# Antibody Fv variants against a Chloroflexota nucleotidyltransferase

Target, a nucleotidyltransferase from a Chloroflexota bacterium (possibly one domain of it): MTELLSPARPIRVQLDPDGVPTQLESAAGWQPVTRVLNRWRIDCDWWRRPVSREYWRLLIDDELAIECYCNRANAEWFVERVYD

Starting Fv: VH: QVQLQQSGPRLVRPSQTLSLTCAISGDSISTSFSVWSWIRQSPSRGLEWLGRTFYSSKWTNEYAVSVKSRITVNPDTSRNQFTLQLNSVTPEDTALYYCARESGILTYGAFDYWGQGTLVTVSS VL: QSALTQPASVSGSPGQSITISCTGTSSDIGYYDYVTWYQQHPDKAPKVLLYYVSYRASGVSSRFSGSKSGNTASLTISGLQAEDQADYHCSSLASGNTWVFGGGTKLTVL

A model of the two together, with the target as the first chain:
Amino acid sequence: MTELLSPARPIRVQLDPDGVPTQLESAAGWQPVTRVLNRWRIDCDWWRRPVSREYWRLLIDDELAIECYCNRANAEWFVERVYD
Amino acid sequence: QVQLQQSGPRLVRPSQTLSLTCAISGDSISTSFSVWSWIRQSPSRGLEWLGRTFYSSKWTNEYAVSVKSRITVNPDTSRNQFTLQLNSVTPEDTALYYCARESGILTYGAFDYWGQGTLVTVSS
Amino acid sequence: QSALTQPASVSGSPGQSITISCTGTSSDIGYYDYVTWYQQHPDKAPKVLLYYVSYRASGVSSRFSGSKSGNTASLTISGLQAEDQADYHCSSLASGNTWVFGGGTKLTVL
Repeated sequence: MTELLSPARPIRVQLDPDGVPTQLESAAGWQPVTRVLNRWRIDCDWWRRPVSREYWRLLIDDELAIECYCNRANAEWFVERVYD
Repeated sequence: QVQLQQSGPRLVRPSQTLSLTCAISGDSISTSFSVWSWIRQSPSRGLEWLGRTFYSSKWTNEYAVSVKSRITVNPDTSRNQFTLQLNSVTPEDTALYYCARESGILTYGAFDYWGQGTLVTVSS
Repeated sequence: QSALTQPASVSGSPGQSITISCTGTSSDIGYYDYVTWYQQHPDKAPKVLLYYVSYRASGVSSRFSGSKSGNTASLTISGLQAEDQADYHCSSLASGNTWVFGGGTKLTVL
């Protein structure tokens, strides 16, 4: 089951020294990122308010795939999609 | 849609074990990161989370400190249900017991489906 | 002896706004943003109103809003209506990955 979150939900993230997510905040506490499945960047600046996001598709605890992004302007993280 | 149906005795004597069952329909108990909890409610304590079970690569259980020495929550995947066992009950365990699901564990943080509730009285 | 402190009761007249507080510690309200508010009418199970501090559950009126500052979360109900008369509960995920609840608040609409 796939769920798109609208609006995307803020989330806290722990990073390694290279800036790769290692744990994500959840209602069951901190959950390990066990695999980075994909990573891509979206920059959109044809508006007066440019958008710069780094997207990550992550495998959580070997079971749950999600898509989240980091807003590069302020380093805030959001969950946008959950795969089951 | 998800439904939780509770069953079990409504009267339990002190020192005995309280046992309740929660049957799940419209979802699977082993859905990753769906969390299955027991919560009770009494006039003196309000709502009190007791413990949970969920599957994430393996079965995980977590229990409230107040009952940890006496509680077991067991999944039963073949019957798509989970149970509460609370040992050595006293009259202070008299409460309305609910089972509940927390869906979207990374996204919601809420008990979004509740059973109908079972009022359990502990009395001699 | 609930882990989170709520007022036992609050009252208001139709059309008024009321706020219910939920105070914990840095180990619960102050640790995560998994703060949830429930409405409970007599003889019914609790129903989610707000989750993650301020997000409204599906079908919940915009008259319900939530916020958090430090170790205190707040539920605000504007434009109070008779149907809002109910018990209100807050919950928080604590640092030990356990849920804690407030003691509940009885809202009376006068």

The target site included a loop running from Ser26 through Ala27 and Ala28, an acidic stretch from Asp61 to Glu63, hydrophobic strand residues such as Leu64 and Val79, and a segment around Arg9 and Pro10. Binder residues are marked HC (heavy chain) or LC (light chain), and unmarked residues belong to the target. Numbering is sequential along each chain. All structures and effects on binding were computed, and none was measured.

## HC CDR3 and neighboring loops

The first variant changed HC Thr107 to Lys, HC Tyr108 to Met and LC Tyr34 to Lys, and predicted affinity decreased relative to the start. HC Thr107 had rested against Leu5, Arg9 and Val79, while HC Tyr108 hydrogen-bonded to Glu3 and LC Tyr34 to the Glu25 backbone. The variant could not be placed reliably, so its contacts were unknown.

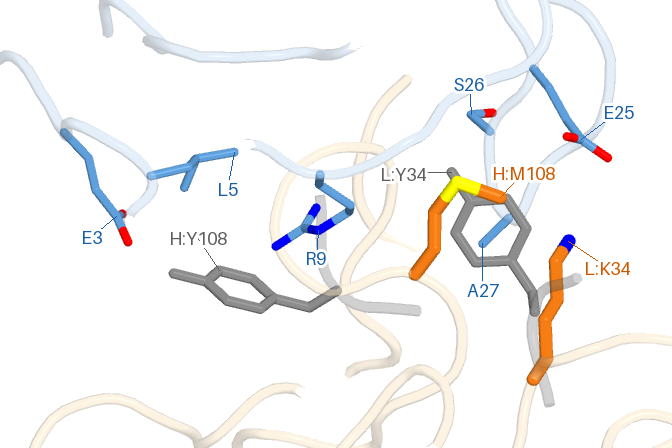
HC Tyr108 to Met and LC Tyr34 to Lys near Glu3 and Glu25, with old side chains gray, new ones orange and target residues blue. Each close-up shows one of several predicted models, with close polar atoms joined by dashes; the text counts only contacts that most of the models share.

Changing HC Tyr108 to Glu, LC Tyr31 to Gln and LC Tyr34 to Gln was also disfavored by the calculation. No dependable complex emerged. Gln can still form hydrogen bonds, but it may have been a poor substitute for the LC Tyr34 ring that lay along Glu25, Ser26 and Ala27.

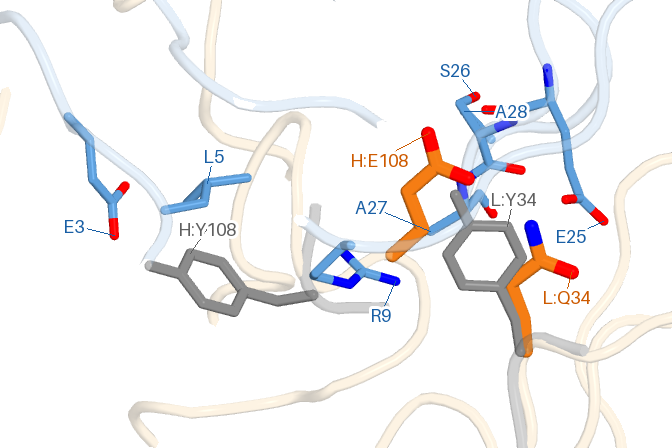
LC Tyr34 to Gln and HC Tyr108 to Glu, laid onto the earlier pose near Glu3, Glu25 and Ala27.

With HC Ser57 to Lys and HC Gly104 to Lys, computed binding went up sharply, and this variant became the current lead. HC Gly104 had made no steady contact, whereas the Lys lay against Ala28 and hydrogen-bonded to Gln31. HC Lys57 only grazed Asp61 and Asp62, though its charge plausibly suited them. The binder also shifted, and HC Tyr108 gained a hydrogen bond to the Pro10 backbone. Neither change could be credited alone.

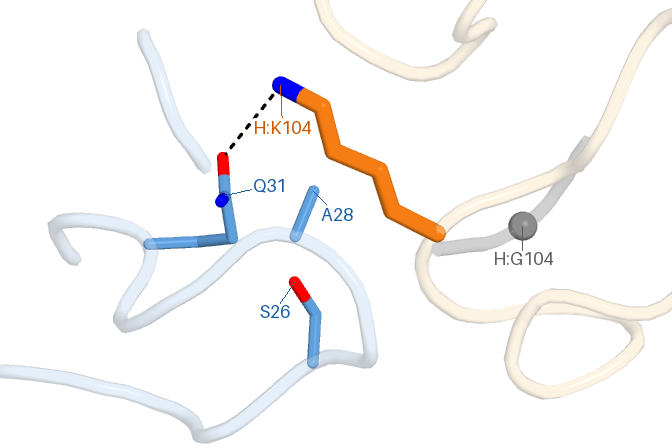
HC Gly104 to Lys beside Ser26, Ala28 and Gln31, with the old binder laid onto the new pose.

## The HC loops facing Asp61 to Leu64

The modelled interface deteriorated greatly when HC Lys57 to Ser was combined with HC Ala110 to Pro and HC Phe111 to Leu. The binding geometry became uncertain. A positive charge near the acidic stretch was gone, and the other two positions, which had no steady target contact, may have supported the shape of CDR3.

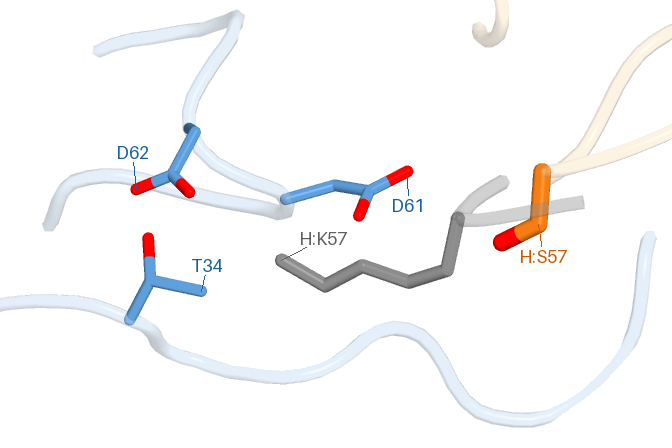
HC Lys57 to Ser near Thr34, Asp61 and Asp62.

HC Phe33 to Ser with HC Ala110 to Ser produced a large decrease in predicted affinity. The Phe ring had covered Ile60, Asp61, Glu63 and Leu64. With no reliable model of the variant, the effect of losing that cover could not be separated from an indirect effect of HC Ser110.

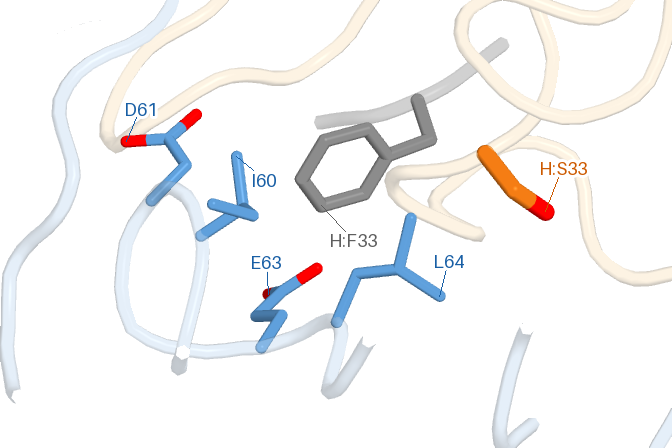
HC Phe33 to Ser beside Ile60, Asp61, Glu63 and Leu64.

The calculation strongly disfavored HC Ser56 to Arg together with HC Leu106 to Phe. The Arg replaced a hydrogen bond to Asp61 with a salt bridge, and the Phe reached Leu24, Ile60 and Leu64, whereas the Leu had made only light contacts. These apparent gains came with a shifted pose in which HC Arg52 lost its hydrogen bond to the Ala27 backbone. The larger side chains may have displaced their neighbors.

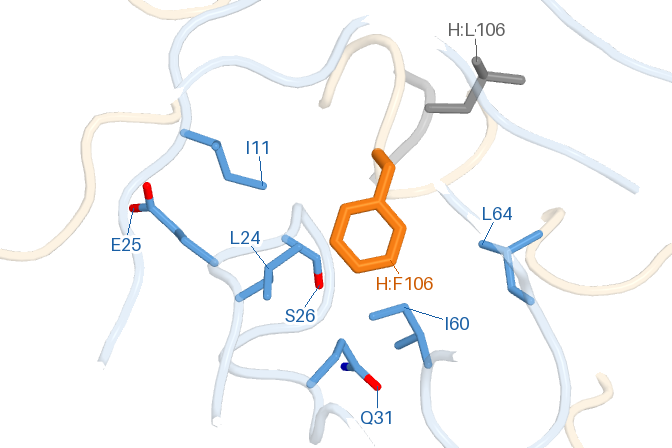
HC Leu106 to Phe among Leu24, Ser26, Gln31, Ile60 and Leu64.

When HC Phe33 to Ser was combined with HC Val35 to Leu and LC Tyr32 to Asn, predicted affinity increased, and all three changes entered the current lead. HC Ser33 kept contact with Leu64 and added a hydrogen bond to Asp84. The longer HC Leu35 reached Ala28, LC Asn32 remained peripheral, and HC Lys57 settled against Asp61 and Asp62. The outcome of introducing HC Ser33 thus depended on the accompanying changes.

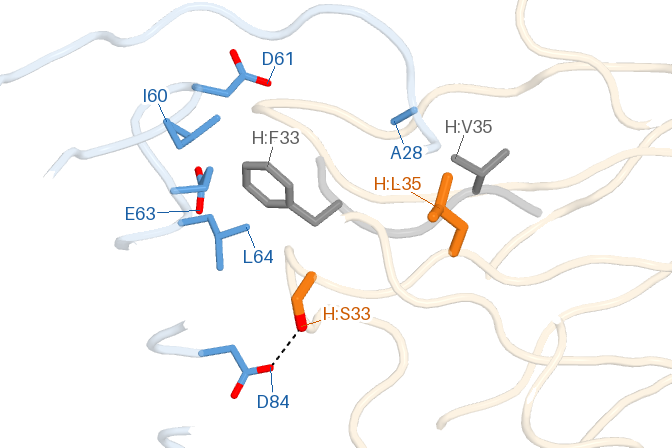
HC Phe33 to Ser and HC Val35 to Leu near Ala28, Leu64 and Asp84.

## The Ala27 loop and its surroundings

HC Glu102 to Gly, HC Ser103 to Asn and HC Thr107 to Pro improved the modelled interface and were carried forward in the current lead. None of these positions made more than glancing contact before or after. Nearby, however, HC Ile105 gained contact with Leu64 and HC Leu106 with Arg9, while HC Leu35 moved from Ala28 to Ala27. Gly and Pro alter backbone preferences, so a reshaped loop was a plausible cause.

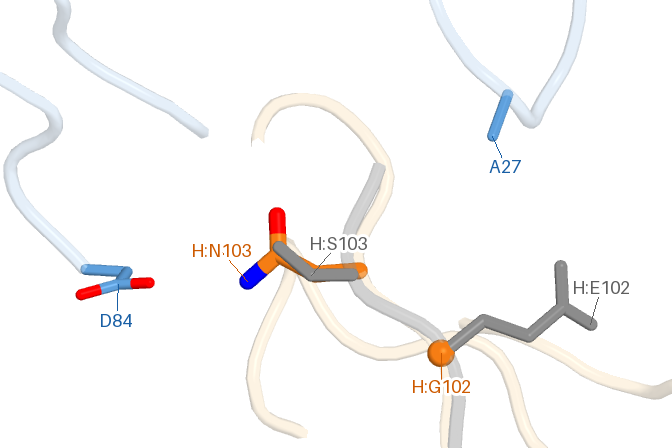
HC Ser103 to Asn and HC Glu102 to Gly near Ala27 and Asp84.

Reverting HC Leu35 to Val, HC Lys57 to Ser and HC Lys104 to Gly sent computed binding far down. In the current lead, HC Lys57 formed salt bridges with Asp61 and Asp62, HC Leu35 touched Ala27, and HC Lys104 lay against Ala28 with its backbone hydrogen-bonded to that of Ala27. Shortening all three left no well-defined complex.

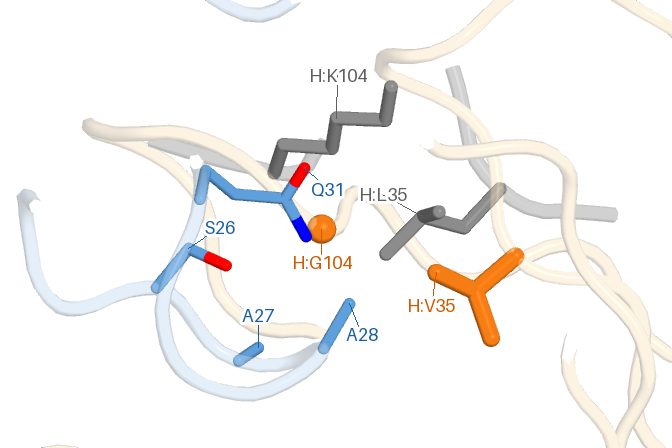
HC Lys104 to Gly and HC Leu35 to Val beside Ala27, Ala28 and Gln31.

A variant carrying HC Phe54 to Met, HC Ile105 to Lys and LC Tyr34 to Asn was heavily disfavored by the calculation. Its placement was unresolved. HC Ile105 had sat among Leu64, Val79 and Val82, where burying a charge would probably be costly. The rings of HC Phe54 against Ala28 and LC Tyr34 along Glu25 to Ala27 were also removed.

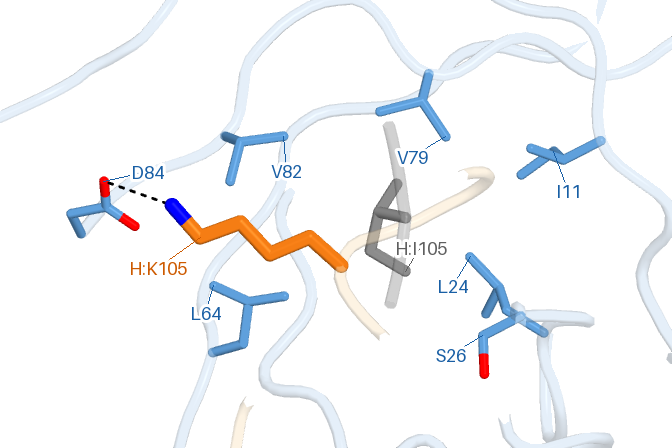
HC Ile105 to Lys among Leu64, Val79 and Val82.

Predicted affinity decreased steeply with HC Ser32 to Leu and HC Gly109 to Arg. The Leu touched Glu63 as the Ser had, and the Arg made a new salt bridge with Glu3. Elsewhere, HC Ser33 lost its packing with Leu64, HC Leu35 with Ala27 and HC Lys57 with Asp62, suggesting that the added bulk disturbed the fit.

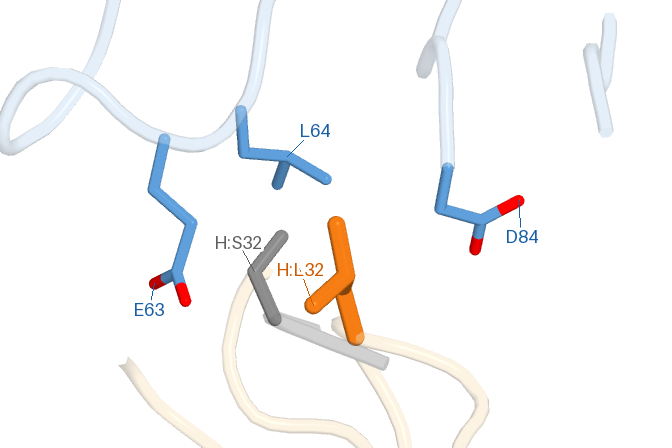
HC Ser32 to Leu near Glu63, Leu64 and Asp84.

Returning HC Ser33 to Phe, HC Leu35 to Val and HC Lys57 to Ser caused the modelled interface to deteriorate severely. The side chains that had bonded to Asp84, Asp61 and Asp62 were gone, and no trustworthy arrangement was found. Retaining HC Lys104 was not enough to compensate.

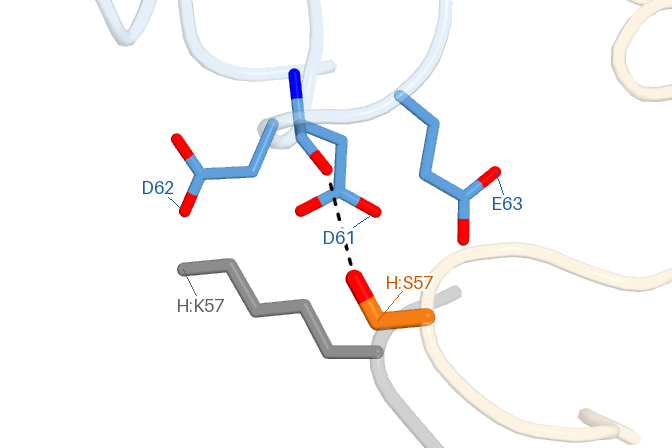
HC Lys57 to Ser beside Asp61, Asp62 and Glu63.

Computed binding went down markedly after HC Lys104 to His and LC Tyr55 to Val. The Lys had adjoined Ala27 and Ala28, and the Tyr had covered Arg9 and Pro10. The shorter replacements may have failed to reach these partners, but the model was too uncertain to show this.

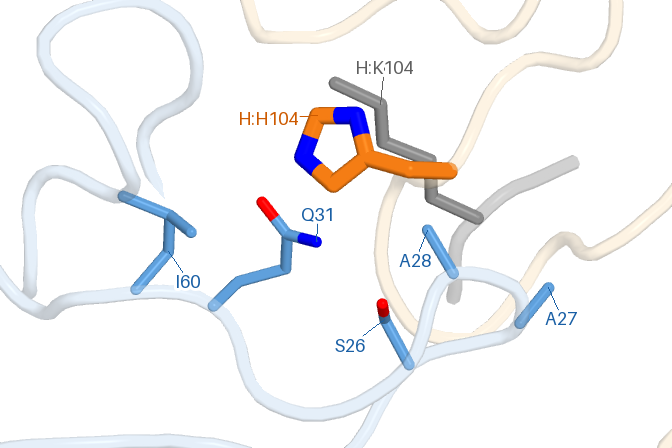
HC Lys104 to His near Ala27, Ala28 and Gln31.

HC Ser33 to Phe with HC Lys104 to Gly decreased predicted affinity. The Phe contacted Glu63 and Leu64 but could not hydrogen-bond to Asp84, and the Gly only skimmed Ser26 and Ala27. The binder shifted, and HC Lys57 lost its packing against Asp61 and Asp62. The penalty was milder than for the reversions that removed HC Lys57, consistent with a role for that charge.

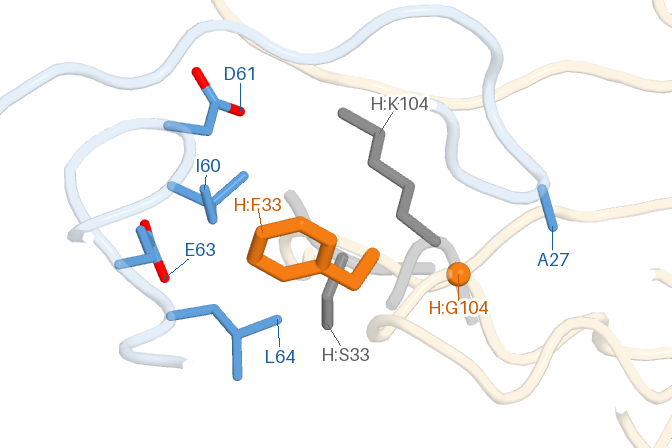
HC Ser33 to Phe and HC Lys104 to Gly near Ala27, Glu63 and Leu64, with the old binder laid onto the new pose.

## The CDR2 loops and the surface around Pro10

Together, HC Ser56 to Arg, LC Asn32 to Ser and LC Tyr55 to Pro were strongly disfavored by the calculation. HC Ser56 had hydrogen-bonded to Asp61 and LC Tyr55 had lain over Arg9 and Pro10, whereas LC Asn32 scarcely met the target. Loss of the first two seemed the likelier cause, although the new contacts could not be established.

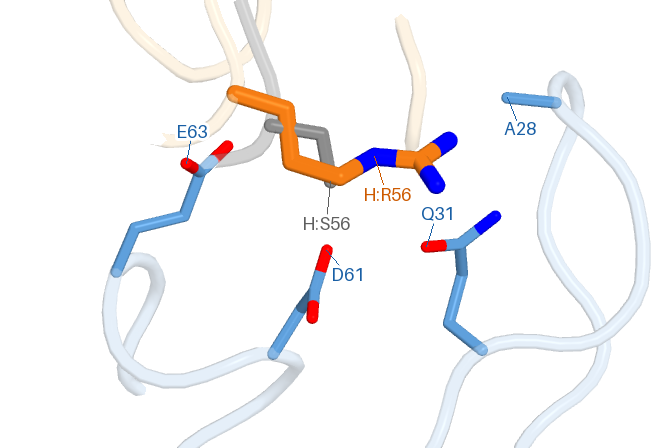
HC Ser56 to Arg near Gln31, Asp61 and Glu63.

A large drop in computed binding followed HC Ser33 to Ala, LC Tyr34 to Arg and LC Tyr52 to Glu. The Ala kept contact with Leu64 but lacked the hydroxyl for Asp84. LC Arg34 formed a salt bridge with Glu25 in place of the ring's broad contact, and LC Glu52 met Arg9 instead of Pro10. Complementary charges apparently did not make up for the lost packing and hydrogen bonds.

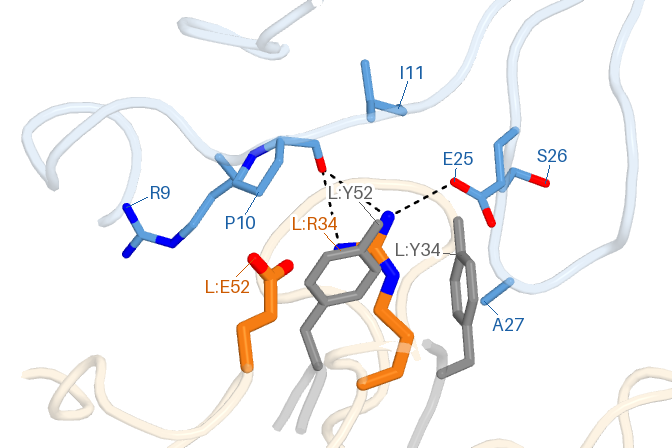
LC Tyr34 to Arg and LC Tyr52 to Glu near Arg9, Pro10 and Glu25.

With HC Arg52 to Tyr and HC Tyr108 to Trp, the modelled interface deteriorated substantially. HC Tyr52 lacked the Arg's hydrogen bond to the Ala27 backbone. HC Trp108 contacted Val79, giving up Arg9 and the hydrogen bond to the Pro10 backbone. HC Ser33 also lost its bond to Asp84, and new polar contacts with Asp61 and Glu63 seemed insufficient to offset these losses.

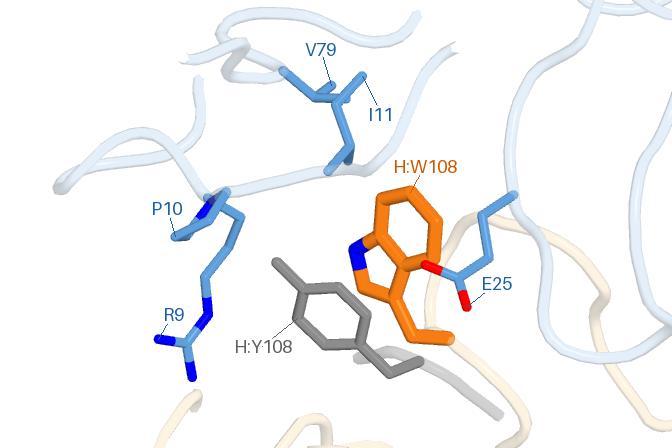
HC Tyr108 to Trp near Arg9, Pro10 and Val79.

## The interface as a whole

The best design was the eighth variant, whose predicted affinity was far above that of the start and whose interface was modelled with confidence. It carried LC Tyr32 to Asn and, in the HC, Phe33 to Ser, Val35 to Leu, Ser57 to Lys, Glu102 to Gly, Ser103 to Asn, Gly104 to Lys and Thr107 to Pro.

Final Fv: VH: QVQLQQSGPRLVRPSQTLSLTCAISGDSISTSSSLWSWIRQSPSRGLEWLGRTFYSKKWTNEYAVSVKSRITVNPDTSRNQFTLQLNSVTPEDTALYYCARGNKILPYGAFDYWGQGTLVTVSS VL: QSALTQPASVSGSPGQSITISCTGTSSDIGYNDYVTWYQQHPDKAPKVLLYYVSYRASGVSSRFSGSKSGNTASLTISGLQAEDQADYHCSSLASGNTWVFGGGTKLTVL

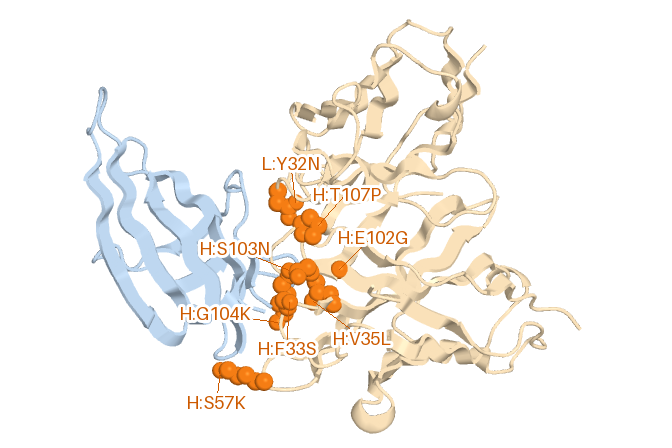
The final complex, with the target pale blue, the binder pale orange and side chains that differ from the start as orange spheres.

Every variant combined changes, so preferences at single positions remained inferences. At the acidic stretch, the predictions favored a positive HC Lys57 facing Asp61 and Asp62, beside a small hydrogen-bonding HC Ser56. A hydroxyl at HC 33 suited Asp84 in designs that also had HC Leu35. Around Ala27 and Ala28, they favored hydrogen bonds to the target backbone from HC Arg52 and HC Lys104, with nonpolar packing from HC Leu35 and HC Phe54.

The predictions also favored aliphatic HC Ile105 and HC Leu106 against the surface formed by Leu5, Leu64, Val79 and Val82, in a loop containing HC Gly102, HC Asn103 and HC Pro107. Tyrosines suited LC 34 along Glu25 to Ala27, and HC 108, LC 52 and LC 55 around Pro10.

The combinations to avoid, according to the calculation, were those that replaced these tyrosines, removed either introduced Lys, put a charge at HC 105, or added bulk at HC 32, 56, 106 or 109. A new salt bridge did not raise predicted affinity in variants that gave up established packing and hydrogen bonds along with it.